The starting design was a 72-residue minibinder, and it had no well-defined place to sit on its target, an HTH LysR-type domain-containing protein from Sphingomonas. Every structure and every effect on binding described here came from computation, and none was measured.

The target's sequence was: MDTERLRAFVALAEHGHFARAAHRLNITQPGLTKRIHALEAELGGALFDRQRQPAGVTPLGRLLLPQARRILSDIDALVDDARRAAAGEIGSLAIGFGL

The binder began as: PLRLSDLPVDRELDGPYPRIRAPLPPGITAEQVREVIASAREEARRHGASDFHARAVLPGSPEPRRVREDLQ

Predicted complex (target, then binder):
Amino acid sequence: MDTERLRAFVALAEHGHFARAAHRLNITQPGLTKRIHALEAELGGALFDRQRQPAGVTPLGRLLLPQARRILSDIDALVDDARRAAAGEIGSLAIGFGL
Amino acid sequence: PLRLSDLPVDRELDGPYPRIRAPLPPGITAEQVREVIASAREEARRHGASDFHARAVLPGSPEPRRVREDLQ
Repeated sequence: MDTERLRAFVALAEHGHFARAAHRLNITQPGLTKRIHALEAELGGALFDRQRQPAGVTPLGRLLLPQARRILSDIDALVDDARRAAAGEIGSLAIGFGL
Repeated sequence: PLRLSDLPVDRELDGPYPRIRAPLPPGITAEQVREVIASAREEARRHGASDFHARAVLPGSPEPRRVREDLQ
């Protein structure tokens, strides 16, 4: 499992549409689909119900979504810390909330 | 008091899971950062948010500051 697959999961859950989530991530829609399928295969269960528009999040997806956001937040923190060490003088603020 | 609107923010507000990122200028104090976070938390609460996460790293500080909480 890698961070790009986890970002694909969260982006699709947030936007509900494959095309919109792919656009947000600056990837192709087939690329997004591959990342979602790879993650579902690794986890052994579907994260989305694709019979709906927008795509519905399955019970497994709802269980994992908060945890995925937390993991990605901590990864973003690591990247920000590295950039700060390299750059020196500008701090950072990141805020997230669920509606 | 310093507010979120006083910073050059990058907002990803499409969908049910908005995110906001902003640089913190040199010389910003921990108190000013707390004021910004409190302002953002209140705005999230007014919009019915179910949780709130904030992370700040001050210029020249090796230690990040984090706020995580469930709202409601």

Each design was built on the baseline, the best binder up to that point, and compared with it. Its substitutions were carried forward only if it became the new baseline.

For E12D/S61I, predicted binding to the target was about steady. One substitution shortened an acidic side chain in the binder's first strand, and the other put a hydrophobic group in a loop. The binder could not be placed reliably either before or after, so there were no contacts to interpret, and the start remained the baseline.

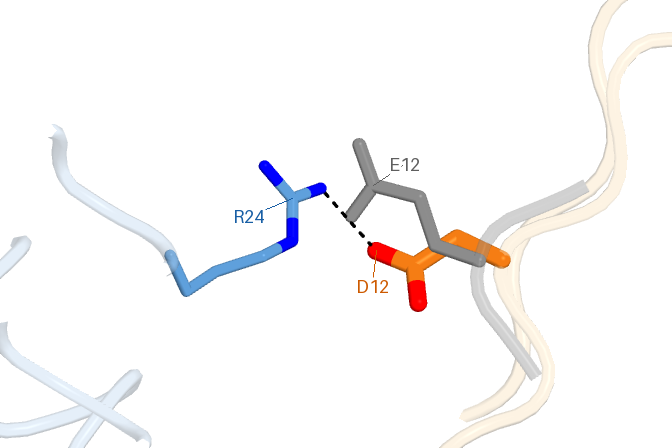
E12D is shown near target R24, with the old side chain in gray, the new one in orange and the target in blue. Here and below, any dashes link polar atoms that lie close in one sampled model; the text goes by what most predictions agree on, which may be fewer bonds.

Following H53Y/P59F, the target was predicted to be bound far better than by the baseline. A defined complex now appeared. Y53, in the binder's third strand, hydrogen-bonded to target D74 and paired its backbone with target G96. F59, in a loop, lay against the target's D81, R84, A85 and the stretch from E89 to S92, making a backbone hydrogen bond with I90. Phenylalanine offers a broad surface and the backbone NH that proline lacks, which may have helped, although the two substitutions could not be credited separately. This became the baseline.

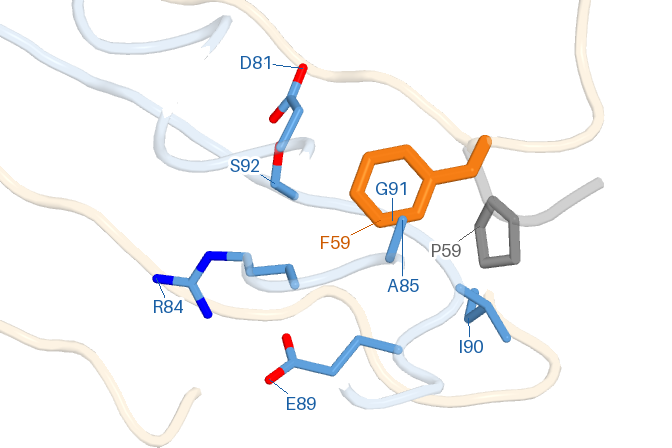
P59F is shown with target D81, R84, A85 and E89 to S92, the earlier binder overlaid on the variant.

The P16R/P23A variant lost affinity in the prediction. In a binder loop, R16 still rested on target E14 but lacked the backbone bond that proline had made to target L99. In the second strand, P23 had grazed the target's R84, E89 and G91, whereas alanine made no lasting contact. A salt bridge from binder R66 to target D74 also went, suggesting that the effects spread beyond the two sites.

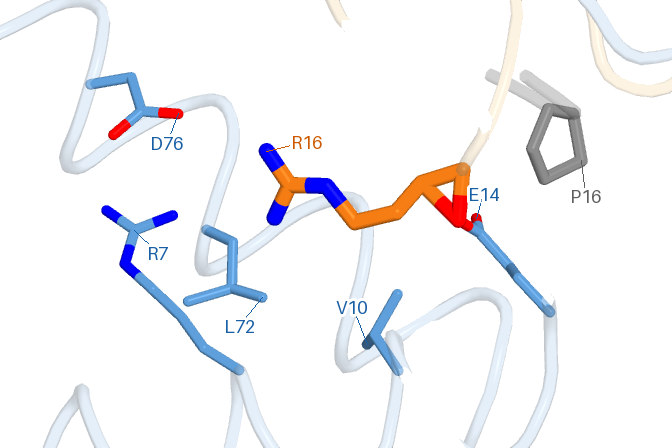
P16R is shown with target R7, V10, E14, L72 and D76, the earlier binder overlaid on the variant.

Looking at P16R/P18L, the computed verdict was favorable. This time R16 kept the backbone bond to target L99, while leaving target E14. L18, in the second strand, preserved proline's backbone bond to target F97 and its contacts with F97 and L99, and binder L13 joined in against L99. Leucine plausibly suited both the strand and that hydrophobic patch. Since P16R had now appeared in a loss and a gain, its companion substitution seemed to matter. The pair entered the baseline.

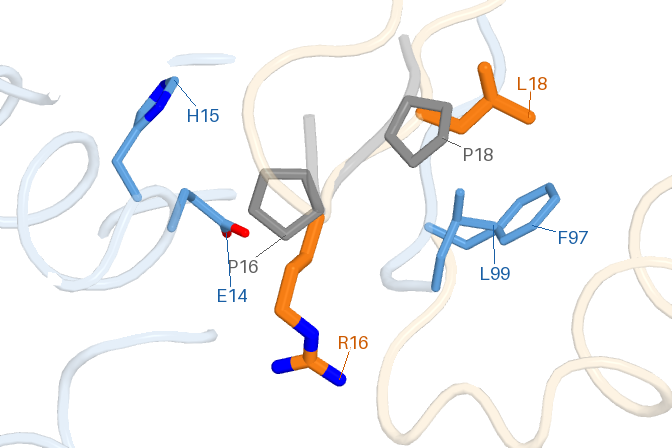
P16R and P18L are shown with target E14, H15, F97 and L99.

For modelled binding, P23H/A49V was harmful. H23 gained a hydrogen bond to target R84, and V49, in a loop, leaned on target F97 as alanine had. However, binder L24 lost its backbone bond to target G91, and binder I20 came away from target I95. One new side-chain bond apparently did not make up for a looser fit along the strand.

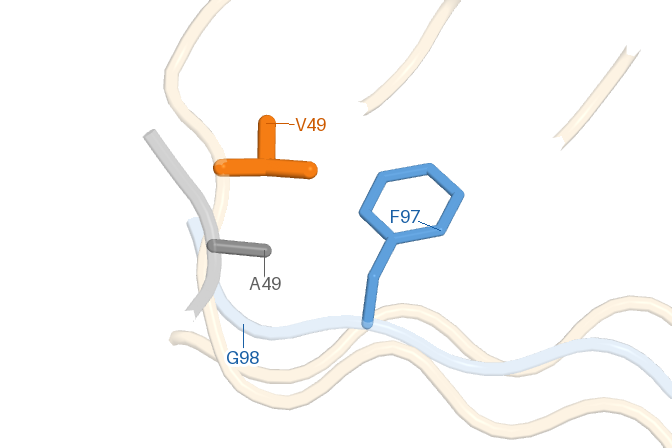
A49V is shown beside target F97 and G98.

For Y17E/A44H, predicted binding was far lower, and the complex lost its definition. Y17, in the second strand, had spread across the target's E14, R69 and G96 to G98, hydrogen-bonding to the backbone of G96. A44, in the binder's helix, had touched target F97. Glutamate removed the ring and brought a negative charge toward target E14, while histidine needed more room than alanine. Either could have been responsible.

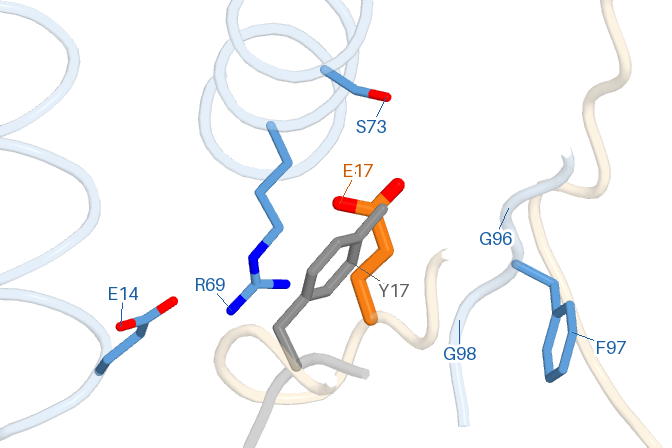
Y17E is shown with target E14, R69, S73 and G96 to G98.

Following E43Q/F59L, the target was expected to be bound far worse than by the baseline. Again the binder had no reliable placement. E43, in the helix, had lain against target F97, and glutamine is nearly the same shape. That made F59L the likelier suspect, since leucine, though hydrophobic, might not cover the wide surface from target D81 to S92 as a flat ring did.

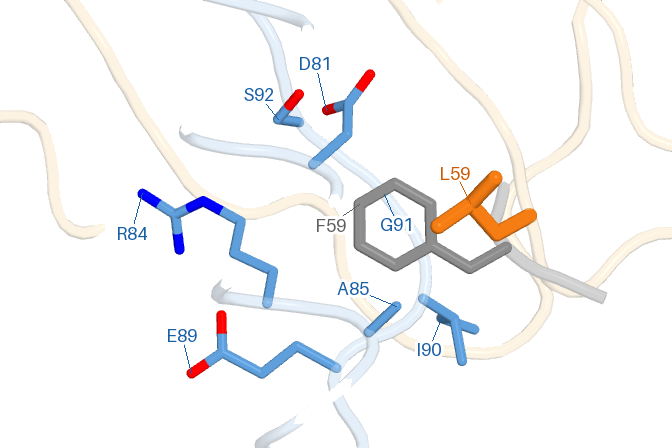
F59L is shown with target D81, R84, A85 and E89 to S92.

The A40G/E69A variant roughly kept its predicted affinity. A40, in the helix, had sat against target I95, and glycine only brushed I95 and F97. Binder E69, in the fourth strand, gave up a marginal contact with target R70. Binder L4 moved onto target I95, perhaps making up for the missing methyl group. The changes were tolerated but were not carried forward.

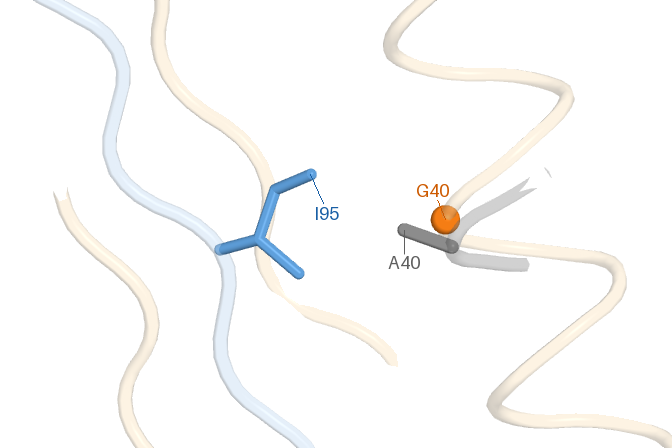
A40G is shown next to target I95.

Looking at L4V/I37M, the modelled verdict was strongly unfavorable. M37, in the helix, met target L93 as isoleucine had, and V4, in a loop, skimmed target I95 as well as L93. Farther off, binder Y53 lost its close fit against target A94 and G96. The local contacts did not explain so large a drop.

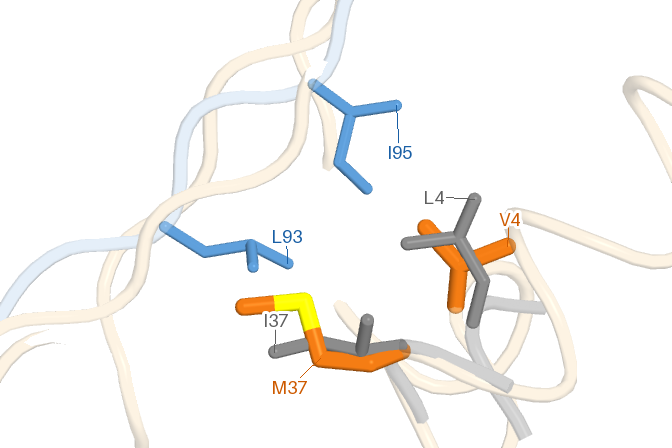
I37M and L4V are shown with target L93 and I95.

For predicted binding, E12R/R55K was beneficial. In the third strand, R55 had rested on target A77 and formed a salt bridge with target D81. Lysine bridged to target D74 instead, keeping the backbone bond to target A94. Binder R19 gained a salt bridge to target E14, and binder Y17 a hydrogen bond to the backbone of target F97. Position 12, meanwhile, traded a salt bridge with target R24 for two positive charges side by side, which would ordinarily be a cost. The gains elsewhere may have outweighed it, and both substitutions joined the baseline.

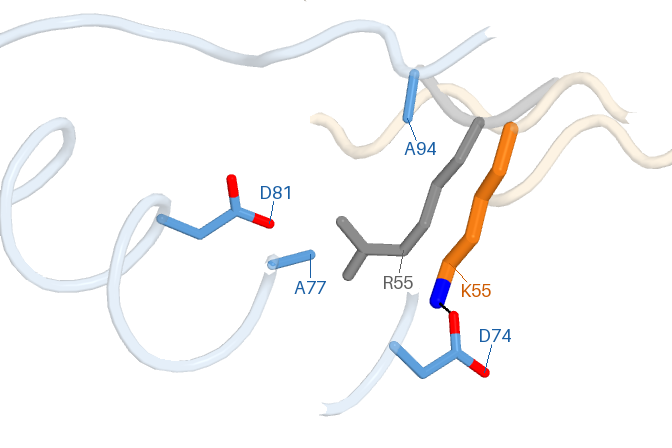
R55K is shown with target D74, A77, D81 and A94.

For D14N/Y17H, computed binding was much lower. Binder D14, in the first strand, had formed a salt bridge with target R24, despite lying near the negative target E14. Neutral asparagine made only glancing contact with either. H17 held on to target R69 and F97 but lost tyrosine's contacts with E14, G96 and G98. Together with the glutamate design, this suggested that position 17 needed tyrosine's reach, though neither design changed it alone.

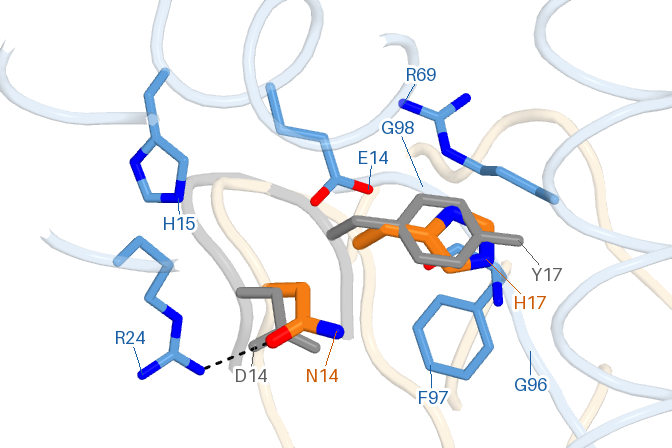
Y17H and D14N are shown with target E14, H15, R24, R69 and G96 to G98.

Following L7I/Y53S, the target was predicted to be bound far more weakly than by the baseline. Position 7, in a loop, remained on the fringe of target L93. S53 retained the backbone bond to target G96 but lost tyrosine's hydrogen bond to D74 and its contacts with R70 and S73. Binder Y17 also lost its bonds to the target backbone. Serine was probably too short to reach the target's helix, and strand pairing alone did not seem enough.

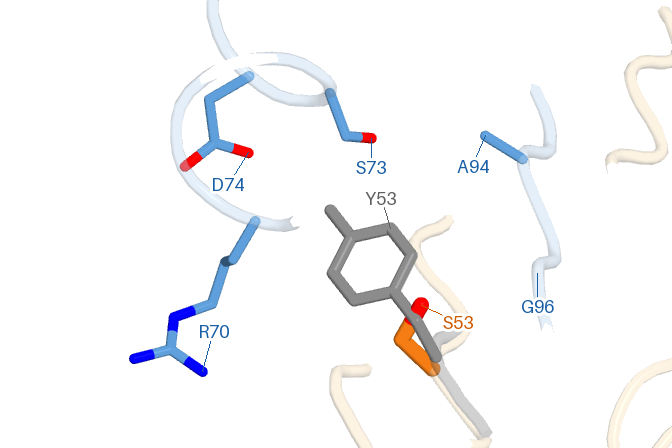
Y53S is shown with target R70, S73, D74, A94 and G96.

The G15I/P25F variant lost much of its modelled affinity. Both sites were in binder loops. I15 pressed against target E14 and H15, which glycine had only grazed, while F25 stayed as peripheral to target I90 as proline had been. Binder R16 lost a backbone bond to target E14, and binder Y17 lost its contact with E14 and its bond to G96. A branched side chain in place of flexible glycine may have distorted the loop and displaced these neighbors.

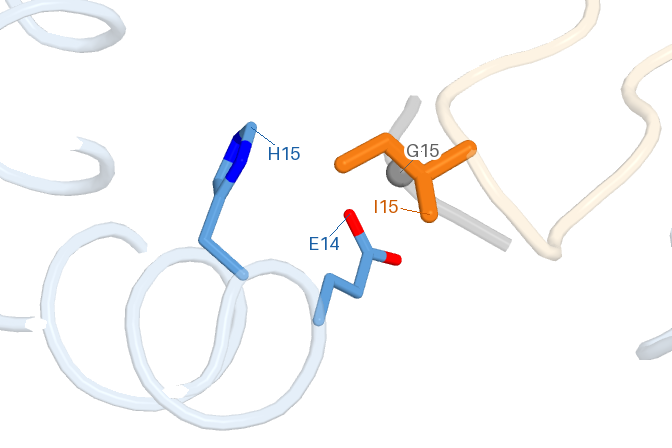
G15I is shown beside target E14 and H15.

Looking at L18H/V36R, the predicted verdict was heavily unfavorable. H18 kept leucine's backbone bond and its contacts with target F97 and L99, while R36, in the helix, lost valine's faint touch on target L93. Binder L4 and I20 both left target I95. Putting polar side chains beside this hydrophobic face was a plausible cost, even where the contacts survived.

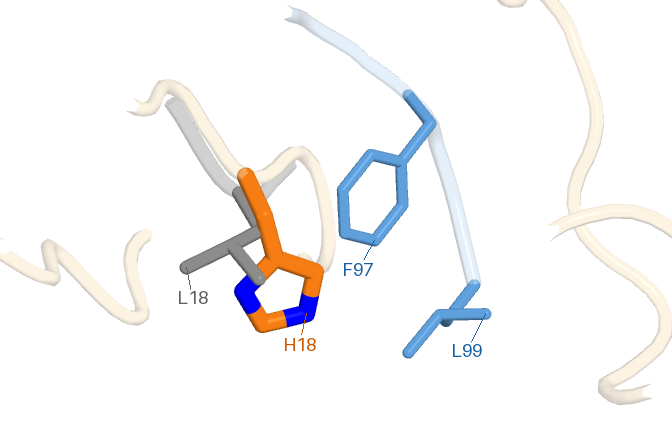
L18H is shown with target F97 and L99.

For computed binding, P23E/F52I was very harmful, leaving no dependable arrangement of the two proteins. F52, in the loop before the third strand, had covered target I95 and F97, and isoleucine may have underfilled that space. Glutamate at 23 also put a charge where proline had skirted target E89 and R84. Replacing P23 had now accompanied a loss with alanine, histidine and glutamate, so its rigidity may have mattered more than its slight contacts.

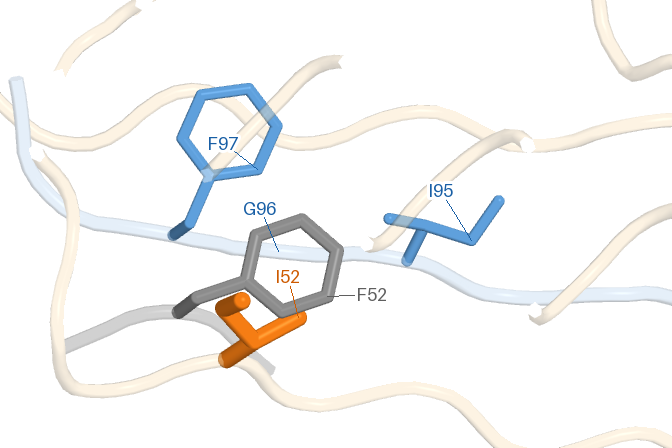
F52I is shown with target I95, G96 and F97.

For I20T/F59D, predicted binding was far lower, and the binder again failed to settle. I20, in the second strand, had met target I95 through both backbone and side chain, and threonine offered less hydrophobic surface. Aspartate at 59 replaced the ring with a small negative group near target D81 and E89. As with leucine there, the result fit a need for a broad aromatic side chain.

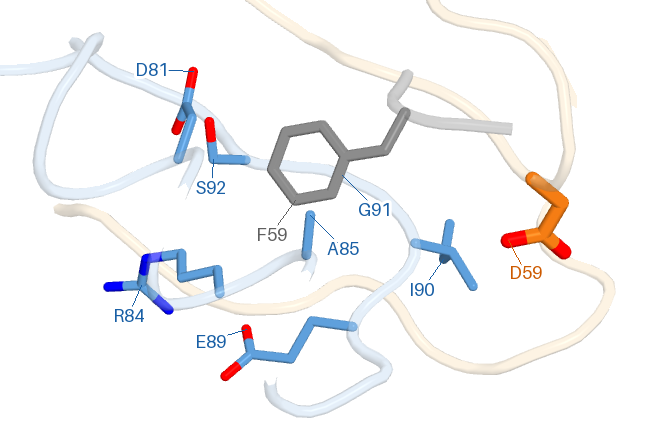
F59D is shown with target D81, R84, A85 and E89 to S92, the variant overlaid on the earlier design.

Following V36T/I37K, the target was expected to be held much less well than by the baseline. T36 stayed at the margin of target L93, but K37 made only a light contact where isoleucine had fitted closely. Binder L13 also left target L99. With methionine and lysine both appearing in large losses, the helix may have depended on isoleucine's particular shape at 37.

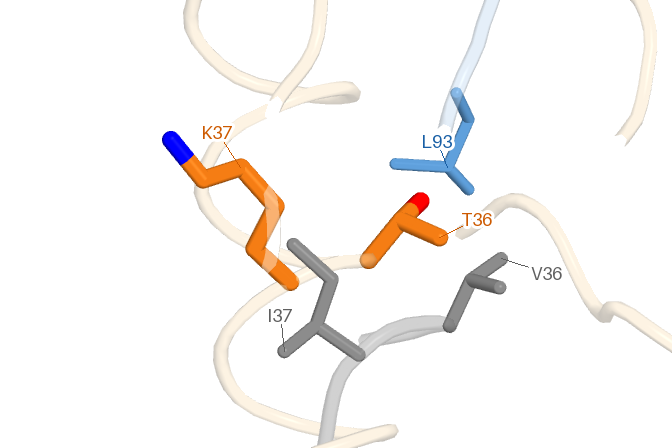
I37K and V36T are shown around target L93.

The L18D/R21Q variant suffered a large loss of predicted affinity and had no well-defined binding position. Aspartate brought a charge to the site where leucine had met target F97 and L99. R21, in the same strand, had lain along target A77 and D80 and formed salt bridges with D80 and D81, which neutral glutamine could not make. Both changes were plausible causes.

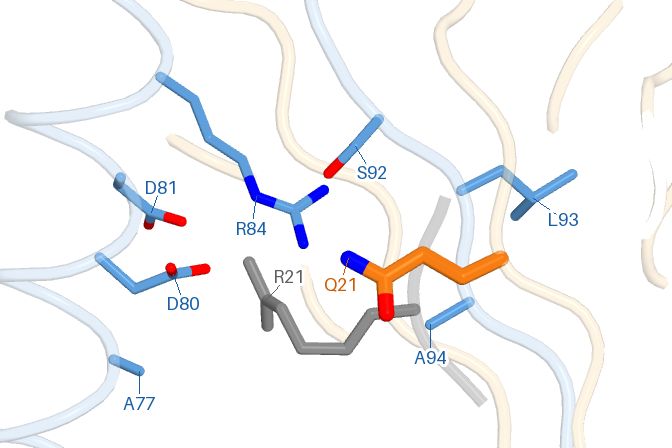
R21Q is shown with target A77, D80, D81, R84 and S92 to A94.

The best design overall was therefore the one reached with E12R/R55K, carrying E12R/P16R/P18L/H53Y/R55K/P59F relative to the start. It was predicted to bind far better than the starting design, with a confidently modelled interface.

Its sequence was: PLRLSDLPVDRRLDGRYLRIRAPLPPGITAEQVREVIASAREEARRHGASDFYAKAVLFGSPEPRRVREDLQ

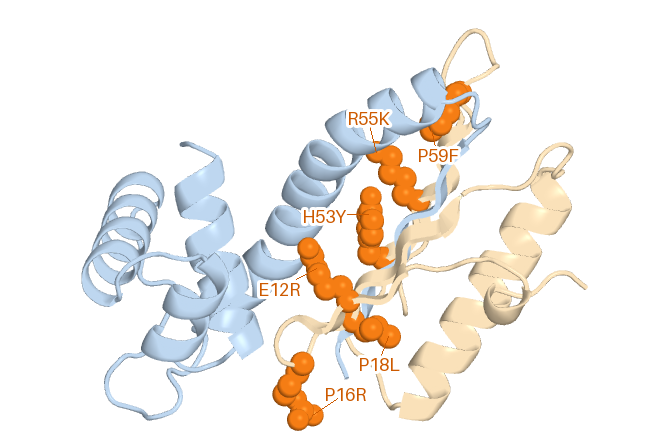
The whole final complex is shown with the target in pale blue, the binder in pale orange and the side chains that differ from the start as orange spheres.

What the predictions favored was a binder that flanked the target's G91 to G98 strand on both sides. Binder residues 18, 20, 22 and 24 paired their backbones along one edge, and 53, 55, 57 and 59 along the other. The target's L93, I95, F97 and L99 formed a hydrophobic face, best met by leucine at binder position 18, isoleucine at 20 and 37, and phenylalanine at 52.

Large aromatic side chains were favored at binder positions 17, 53 and 59: tyrosine reaching the target's backbone at G96 and F97, tyrosine reaching D74, and phenylalanine lying between the helix at D81 to A85 and the loop at E89 and I90. Around these, the best design set binder R21 against target D80 and D81, binder K55 against D74, binder R19 against E14, and binder D14 against R24.

The predictions argued against shrinking those aromatics, putting polar or charged groups on the hydrophobic face, neutralizing binder D14 or R21, and replacing binder G15 or P23. Because substitutions always came in pairs, each of these preferences remained an inference about its position.